The target was an arsenate reductase from Bacteroidota, an enzyme that reduces arsenate to arsenite. The site on it was a polar surface of loops and helices, rich in lysine and arginine.

Here is the target's sequence: MSKALHISIYHNNSCSKSRSALELLTKEQANVDIIPYLEHPLNKEELTRILQILQLKPLELIRTKEPLFQEKFASKLLSDEEWIDVLLLYPILMERPIVIKGNKGVIARPTERIYDILDQED

And here is the starting design, a minibinder of 89 residues: MTEEEIREIIMLLKKKYKVDPSDILYGDADPGDIKDFVKVLYFAVKDGILTKEEAIESFVDAFSINLGVDKEDAEKQFFEVLEKVIKEQ

Folding the sequences together gives this model.
């Protein structure tokens, strides 16, 4: 196995599934770049790339049951660009964990979805 | 206890203990999420933030509402997991 099994994980250590994903990647001997997106928020270019890789609209990446979303945004009709701005401003709303290998990615829910991208060549 | 009250408790616990048990609200809880929730409820009782009754009720009602678990079974599971949490401390 090549040490080039380089993977990025957008990680929230307070989330059980995010910890499970990181643990799985470690057991698979991946070279993991851990991105603590709550402490080091994404810029627009990064978020846009993630959405493209995941093939998701911005609203589909939002945790809509978060109290913040329910309080401020649940009744709003926003454009994709405006939802991107919301995710940039409120990173707590972003679904996690996100695992990216090259130009492929998954939301690791359940954790085993990571195997969908580990066995694939870039 | 209502789903809104459970959300408020989860938000409080997340802020205080830096553990996010909110996947229960999505019906997406796995054993790690369950253990996380019981663990933060345990500390909330010890810290005087919740009564024992409030902690049990929030767990039982979250499971009943979001996972469709019978309340008696949810309570049994709470104490089974709590025993494990206490042994690990």
């Amino acid at each position: 196995m090549s040490k080039a099994l380089h993977i990025s994980i957008y990680h929230n250590n307070s989330c059980s599934k995010s910890r499970s994903a990181l643990e799985l990647l470690t057991k698979e001997q991946a070279n993991v770049d851990i991105i603590p997106y709550l402490e080091h928020p994404l810029n627009k270019e990064e978020l846009t790339r993630i959405l493209q890789i995941l093939q998701l609209k911005p609203l589909e990446l939002i945790r809509t049951k978060e109290p913040l979303f329910q309080e401020k945004f649940a009744s709003k009709l926003l454009s994709d660009e405006e939802w991107i701005d919301v995710l940039l401003l409120y990173p707590i709303l972003m679904e996690r964990p996100i695992v990216i290998k090259g130009n492929k990615g998954v939301i690791a829910r359940p954790t085993e979805r990571i195997y969908d991208i580990l066995d694939q060549e870039d | 206890m209502t789903e809104e009250e459970i959300r408020e408790i989860i938000m409080l616990l997340k802020k205080k203990y830096k553990v996010d048990p909110s996947d229960i609200l999505y019906g997406d809880a796995d054993p790690g999420d369950i253990k996380d929730f019981v663990k933060v409820l345990y500390f909330a009782v010890k810290d005087g933030i919740l009564t024992k009754e409030e902690a049990i009720e929030s767990f039982v009602d979250a499971f009943s509402i979001n996972l469709g678990v019978d309340k008696e079974d949810a309570e049994k599971q709470f104490f089974e997991v709590l025993e494990k949490v206490i042994k690990e401390q």

Every structure and every effect on binding described here came from computation, with nothing measured by experiment.

At the start, the binder met the target's positive charges with aspartates. Its D20 paired with target R96, D23 with K17, R63 and R109, D28 with K17 and R109, D33 with K17, and D36 with R19. Nearby, binder K14 formed a salt bridge with target E66, while binder M11 rested against target P67. At each step, a script made substitutions in the best design so far, which we'll call the template.

## Step 1: K18N, Y26E and D36H

Seemingly, the K18N, Y26E and D36H variant's predicted affinity was far lower than the template's. Binder K18 had grazed target S14, Y26 had lain against target R63 and K65, and D36 had paired with target R19. The variant could not be placed reliably, so we cannot say what became of those contacts. The starting design remained the template.

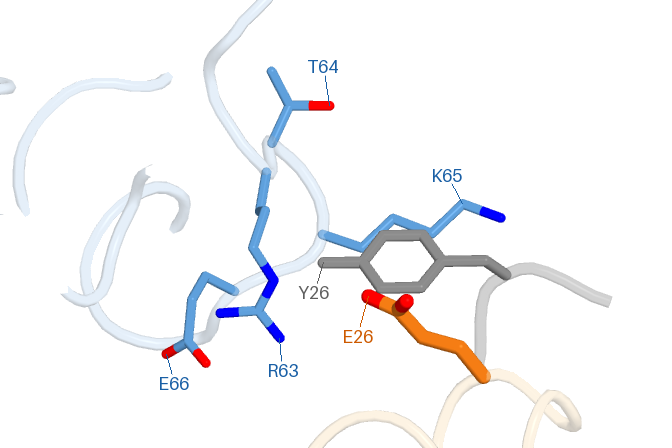
Binder Y26E is shown near target R63, K65 and E66, with the old side chain gray, the new one orange and target residues blue. Dashes in these pictures mark polar contacts in a single prediction; a bond that most other predictions lack is treated as absent in the text.

## Step 2: Y26A

Per the computation, Y26A appeared to be roughly neutral, and the template stayed. Alanine still touched target K65, but gave up the tyrosine's packing against target R63 and its hydrogen bonds to the target backbone. That suggested the large ring contributed less than its contacts implied.

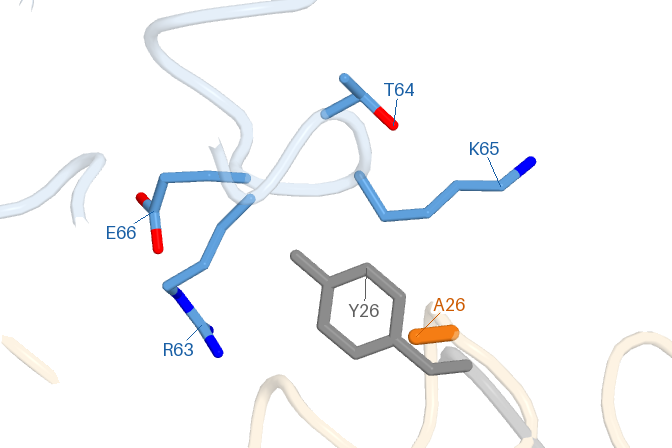
Binder Y26A is shown beside target R63, T64, K65 and E66.

## Step 3: K14R

The binder was altered by K14R, and its predicted grip was thereby greatly tightened. In the binder's first helix, lysine and arginine both formed a salt bridge with target E66. Arginine's broad, flat guanidinium group may have met that carboxylate with better geometry, though the contacts alone did not explain so large a gain. This became the template.

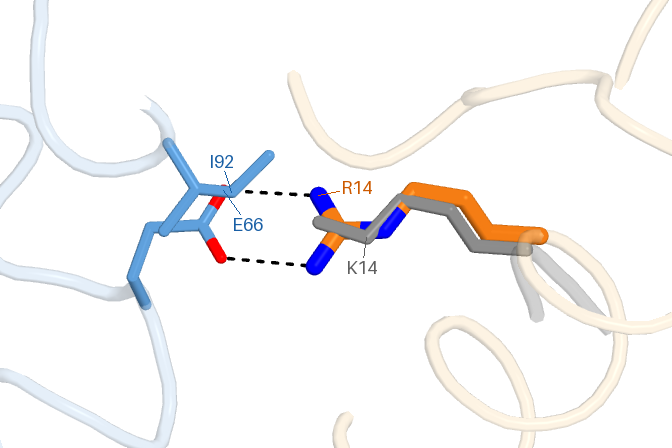
Binder K14R is shown with target E66 and I92.

## Step 4: D23S and D36N

The sequence containing D23S and D36N was predicted to bind far more loosely, and was dropped. Binder D23, in the second helix, had bridged target K17, R63 and R109, while D36, in the third, had engaged target R19. No trustworthy complex emerged. Neutralizing acids that faced so much positive charge was a plausible cause, though their shares could not be separated.

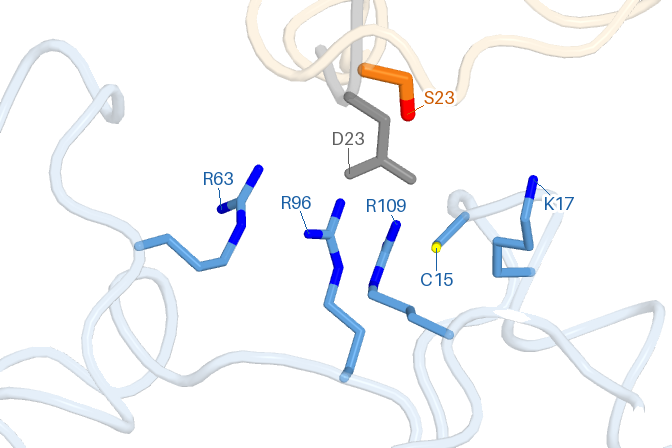
Binder D23S is shown among target K17, R63, R96 and R109.

## Step 5: M11Y and D30W

The M11Y and D30W variant's computed affinity decreased sharply, so the template stood. Binder Y11 kept the packing against target P67 and added a hydrogen bond to target E71. In the binder's loop, D30 had leaned on target K17, but tryptophan found no lasting partner, and neighboring D28 lost its backbone hydrogen bond to that lysine. A disturbed loop was one possible explanation, but neither substitution was tested alone.

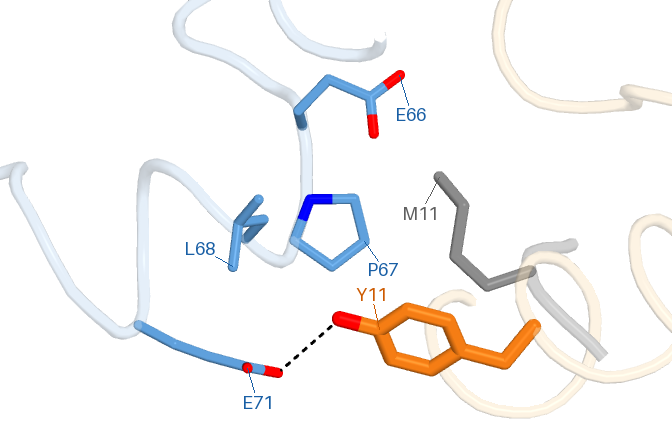
Binder M11Y is shown near target E66, P67, L68 and E71.

## Step 6: D23Y and D30Y

Given D23Y and D30Y, predicted binding dropped steeply, and neither was kept. Both binder aspartates had contacted target K17, with D23 also reaching target R63 and R109. The new arrangement was uncertain, but bulky, neutral rings presumably made poor replacements for compact acids there.

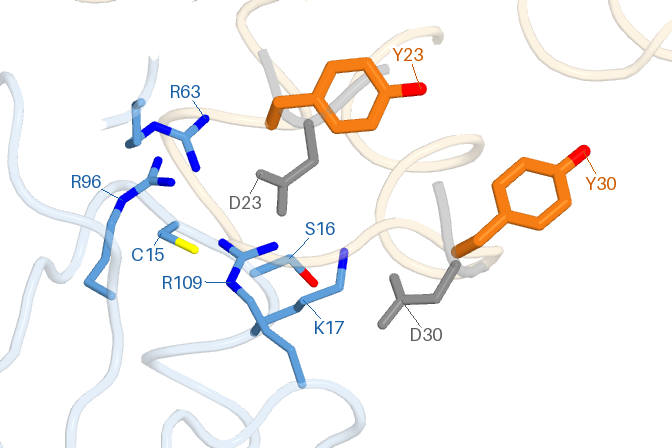
Binder D23Y and D30Y are laid onto the earlier design's pose, near target S16, K17, R63 and R109.

## Step 7: G32A and D36L

With G32A and D36L in the third helix, modelled affinity seemed far lower than the template's. Binder position 32 skimmed target S16 before and after. Leucine, however, lost D36's salt bridge to target R19 and only brushed target S14 and S16. Target K17 also traded its salt bridges with binder D23 and D28 for one with D30. Either the missing charge or this rearrangement could have mattered. The template was unchanged.

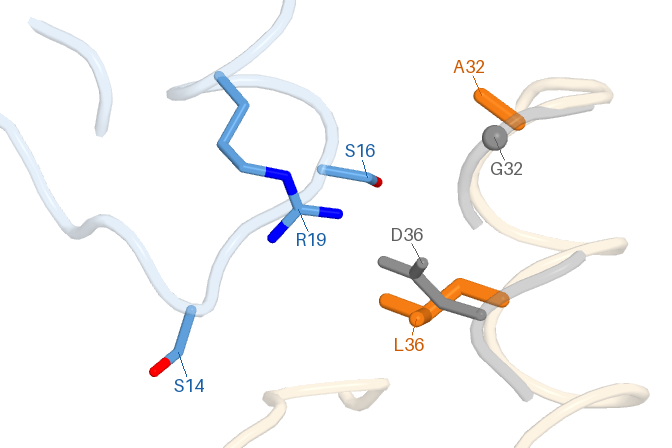
Binder D36L and G32A are shown with target S14, S16 and R19.

## Step 8: R14Q

Per the prediction, R14Q appeared to compromise binding severely, and it was set aside. Glutamine lost the salt bridge to target E66 and made only glancing contact with target I92. As a lone substitution, it gave us good reason to think that binder position 14 needed a positive charge, beyond simply a long polar side chain.

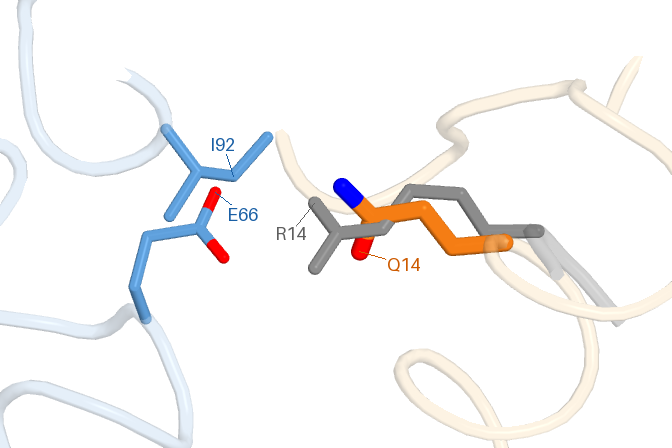
Binder R14Q is shown beside target E66 and I92.

## Step 9: R14E

The binder was altered by R14E, and its predicted grip loosened. Glutamate also lost the pairing with target E66, and just grazed target S14. You might expect reversing the charge to cost more than removing it, yet the penalty was smaller than glutamine's, and the contacts did not say why. The template kept arginine.

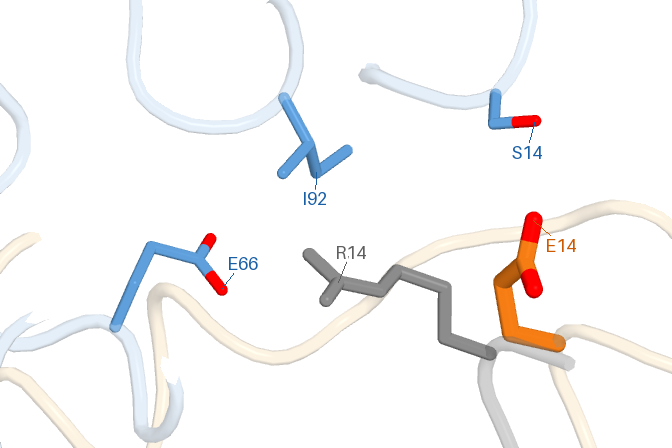
Binder R14E is shown with target S14, E66 and I92.

## Step 10: K15E and Y26N

The sequence containing K15E and Y26N bound more tightly in the model, and became the template. Binder position 15, in the first helix, had no persistent target contact either way. Binder N26 still rested on target K65, without the tyrosine's hydrogen bonds to the target backbone. The contacts left this gain unexplained. A more negative binder may have suited the positive site, but the credit belonged to the pair.

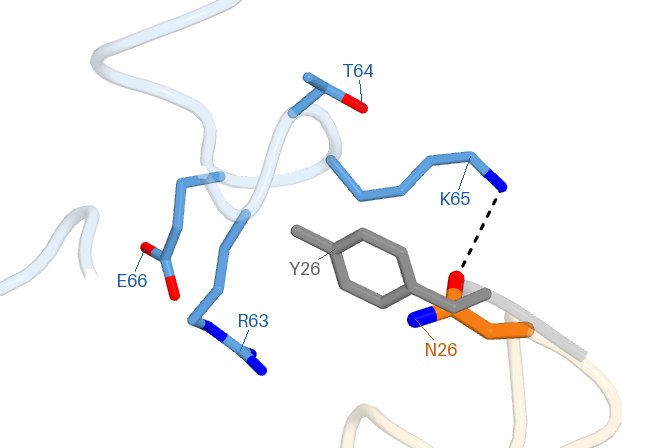
Binder Y26N is shown near target R63, T64, K65 and E66.

## Step 11: R7P and D36H

The R7P and D36H variant's predicted affinity decreased greatly, and it was discarded. Binder R7 had sat near the like charge of target K65, and D36 had paired with target R19. There was no dependable structure to inspect. Any relief from repulsion may have been outweighed by proline disrupting the first helix, by the loss of the acid, or by both.

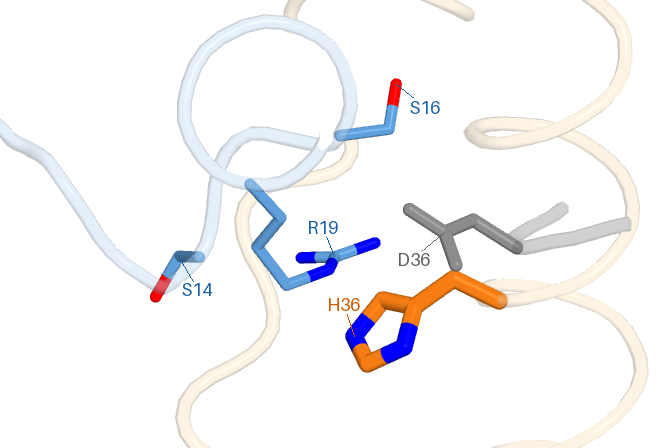
Binder D36H is shown beside target S14, S16 and R19.

## Step 12: M11Y, V40M and F63L

Given M11Y, V40M and F63L, computed binding rose, and all three entered the template. Binder Y11 lay against target P67, as methionine had. Binder positions 40 and 63, in the third and fourth helices, made no sustained target contact, while binder D30 gained a hydrogen bond to target S16. Internal repacking might have adjusted the interface, though no substitution was isolated. Tyrosine's acceptance here cast more suspicion on D30W in step 5.

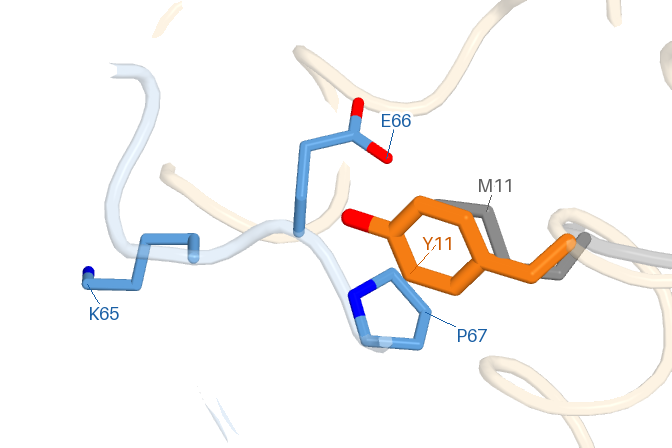
Binder M11Y is shown with target K65, E66 and P67.

## Step 13: D20E and D36H

Seemingly, the D20E and D36H variant's computed affinity was far below that of the template, which stayed. From its loop, binder D20 had paired with target R96 and hydrogen-bonded, backbone to backbone, with target S14. The variant's placement was unresolved. Glutamate's extra length might have strained that fit, but histidine also removed the acid facing target R19, so we cannot blame length alone.

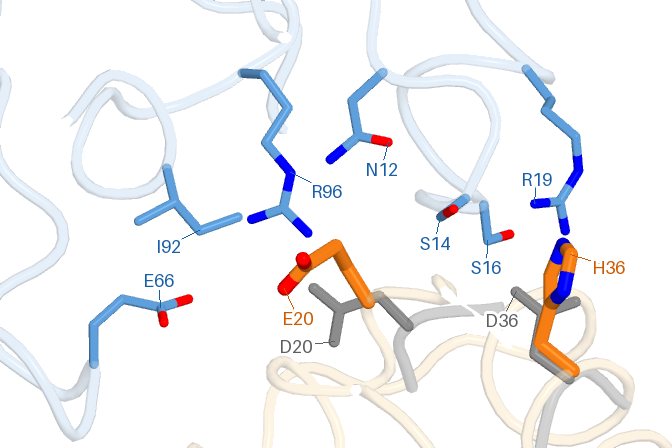
Binder D20E and D36H are laid onto the earlier design's pose, near target S14, R19, E66 and R96.

## Step 14: R14Y and E15K

Per the computation, R14Y with E15K appeared to compromise binding badly, and neither was carried forward. Binder R14 had paired with target E66 and lain against target I92, whereas tyrosine merely brushed target S14. Binder Y11 also lost target P67, and D23 its salt bridge to target R63. Binder position 15 still had no stable contact, although its restored positive charge could have contributed.

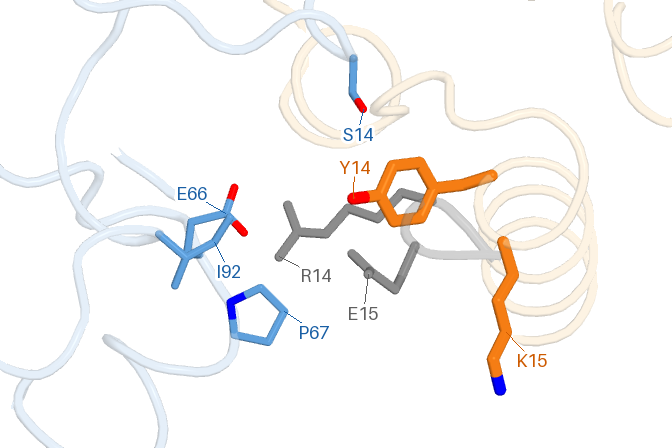
Binder R14Y and E15K are shown with target S14, E66, P67 and I92.

## Step 15: R14E, S22D and D28E

The binder was altered by R14E, S22D and D28E, and its modelled grip was greatly loosened. Binder S22 had hydrogen-bonded to target R63, and D28 had held target K17 through its backbone and R109 through its charge. With no credible pose, and R14E already unfavorable alone, we learned little about the other two substitutions. The template held.

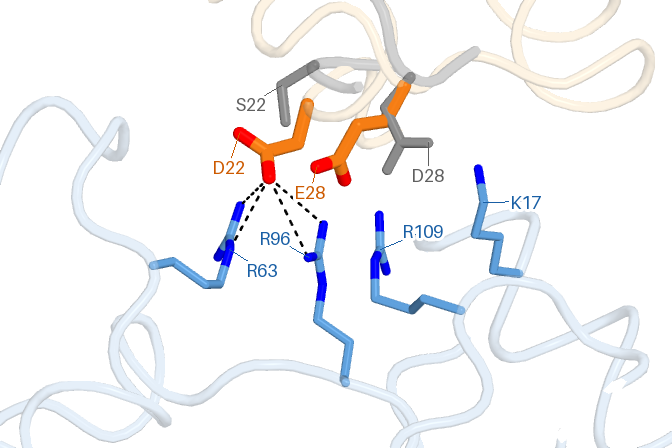
Binder S22D and D28E are shown among target K17, R63, R96 and R109.

## Step 16: Y11M, D23M and D36Y

The sequence containing Y11M, D23M and D36Y was computed to bind far more loosely, and was not kept. Its position on the target was uncertain. Methionine at binder position 11 had served earlier templates against target P67, so the likelier cost lay in stripping away the acids facing target K17, R63, R109 and R19.

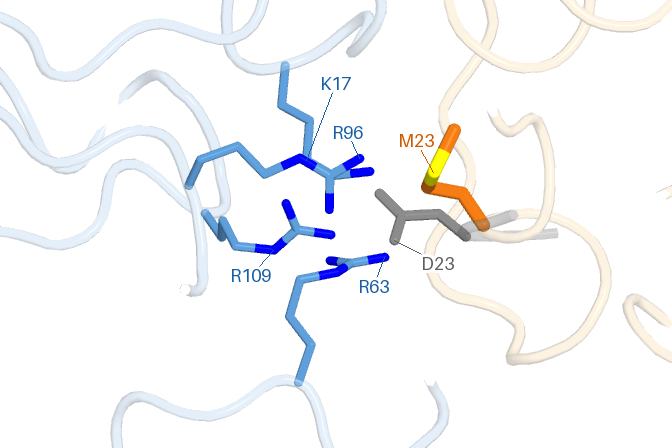
Binder D23M is laid onto the earlier design's pose, beside target K17, R63, R96 and R109.

## Step 17: R14I and D23Q

The R14I and D23Q variant's predicted affinity decreased steeply, leaving the template in place. Isoleucine removed the positive partner of target E66, and glutamine the negative partner of target K17, R63 and R109. No reliable complex was found, probably reflecting lost charge pairing in both parts of the site.

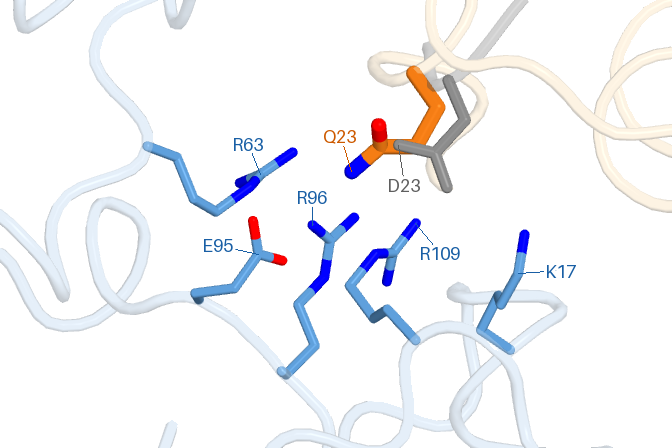
Binder D23Q is shown near target K17, R63, E95, R96 and R109.

## Step 18: R14H, D20N and A29W

Given R14H, D20N and A29W, modelled binding dropped far below the template's, and the variant was rejected. Binder R14 and D20 had paired with target E66 and R96 respectively, while A29, in a loop, had scarcely reached target K17. Lost charges or tryptophan's bulk could have been responsible, but no convincing pose was available to distinguish them.

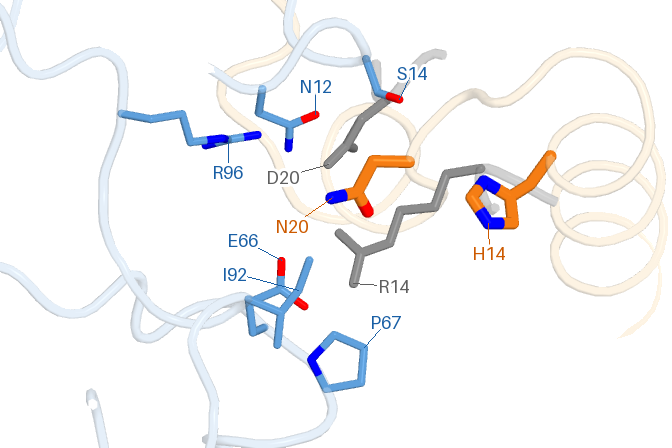
Binder D20N and R14H are shown with target S14, E66, I92 and R96.

## The final design and its lessons

The best design was the template from step 12, carrying M11Y, K14R, K15E, Y26N, V40M and F63L. It was predicted to bind far better than the starting design, and its interface was modelled with confidence.

Here is its sequence: MTEEEIREIIYLLREKYKVDPSDILNGDADPGDIKDFVKMLYFAVKDGILTKEEAIESFVDALSINLGVDKEDAEKQFFEVLEKVIKEQ

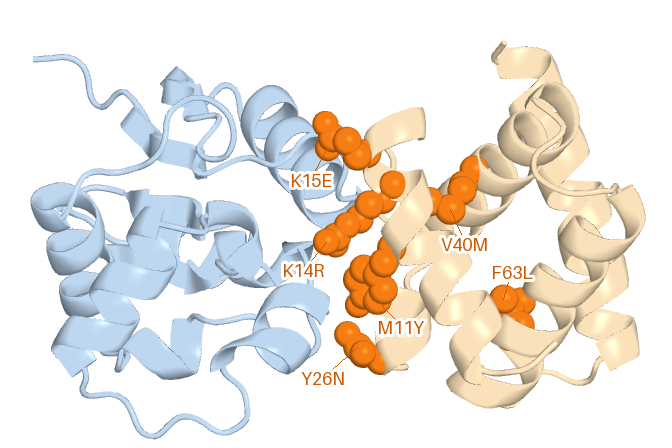
The whole final complex is shown with the target pale blue, the binder pale orange and side chains that differ from the start as orange spheres.

So what did this target want? The predictions favored matched charges, most clearly arginine at binder position 14, against target E66 and I92, where it outperformed lysine, glutamine and glutamate in direct comparisons. They also favored keeping the binder's aspartates: D23 among target K17, R63 and R109, D20 at R96, D28 at R109, D30 and D33 at K17, and D36 at R19. That evidence was less direct, since binder D33 was never varied and the others changed only alongside further substitutions.

There was more freedom at binder position 11, where methionine or tyrosine covered target P67, and at position 26, where alanine or asparagine sufficed against target K65. What the predictions advised against was giving up binder R14, replacing D23 or D36, or, more tentatively, crowding the binder's loop beside target K17 with large aromatic side chains.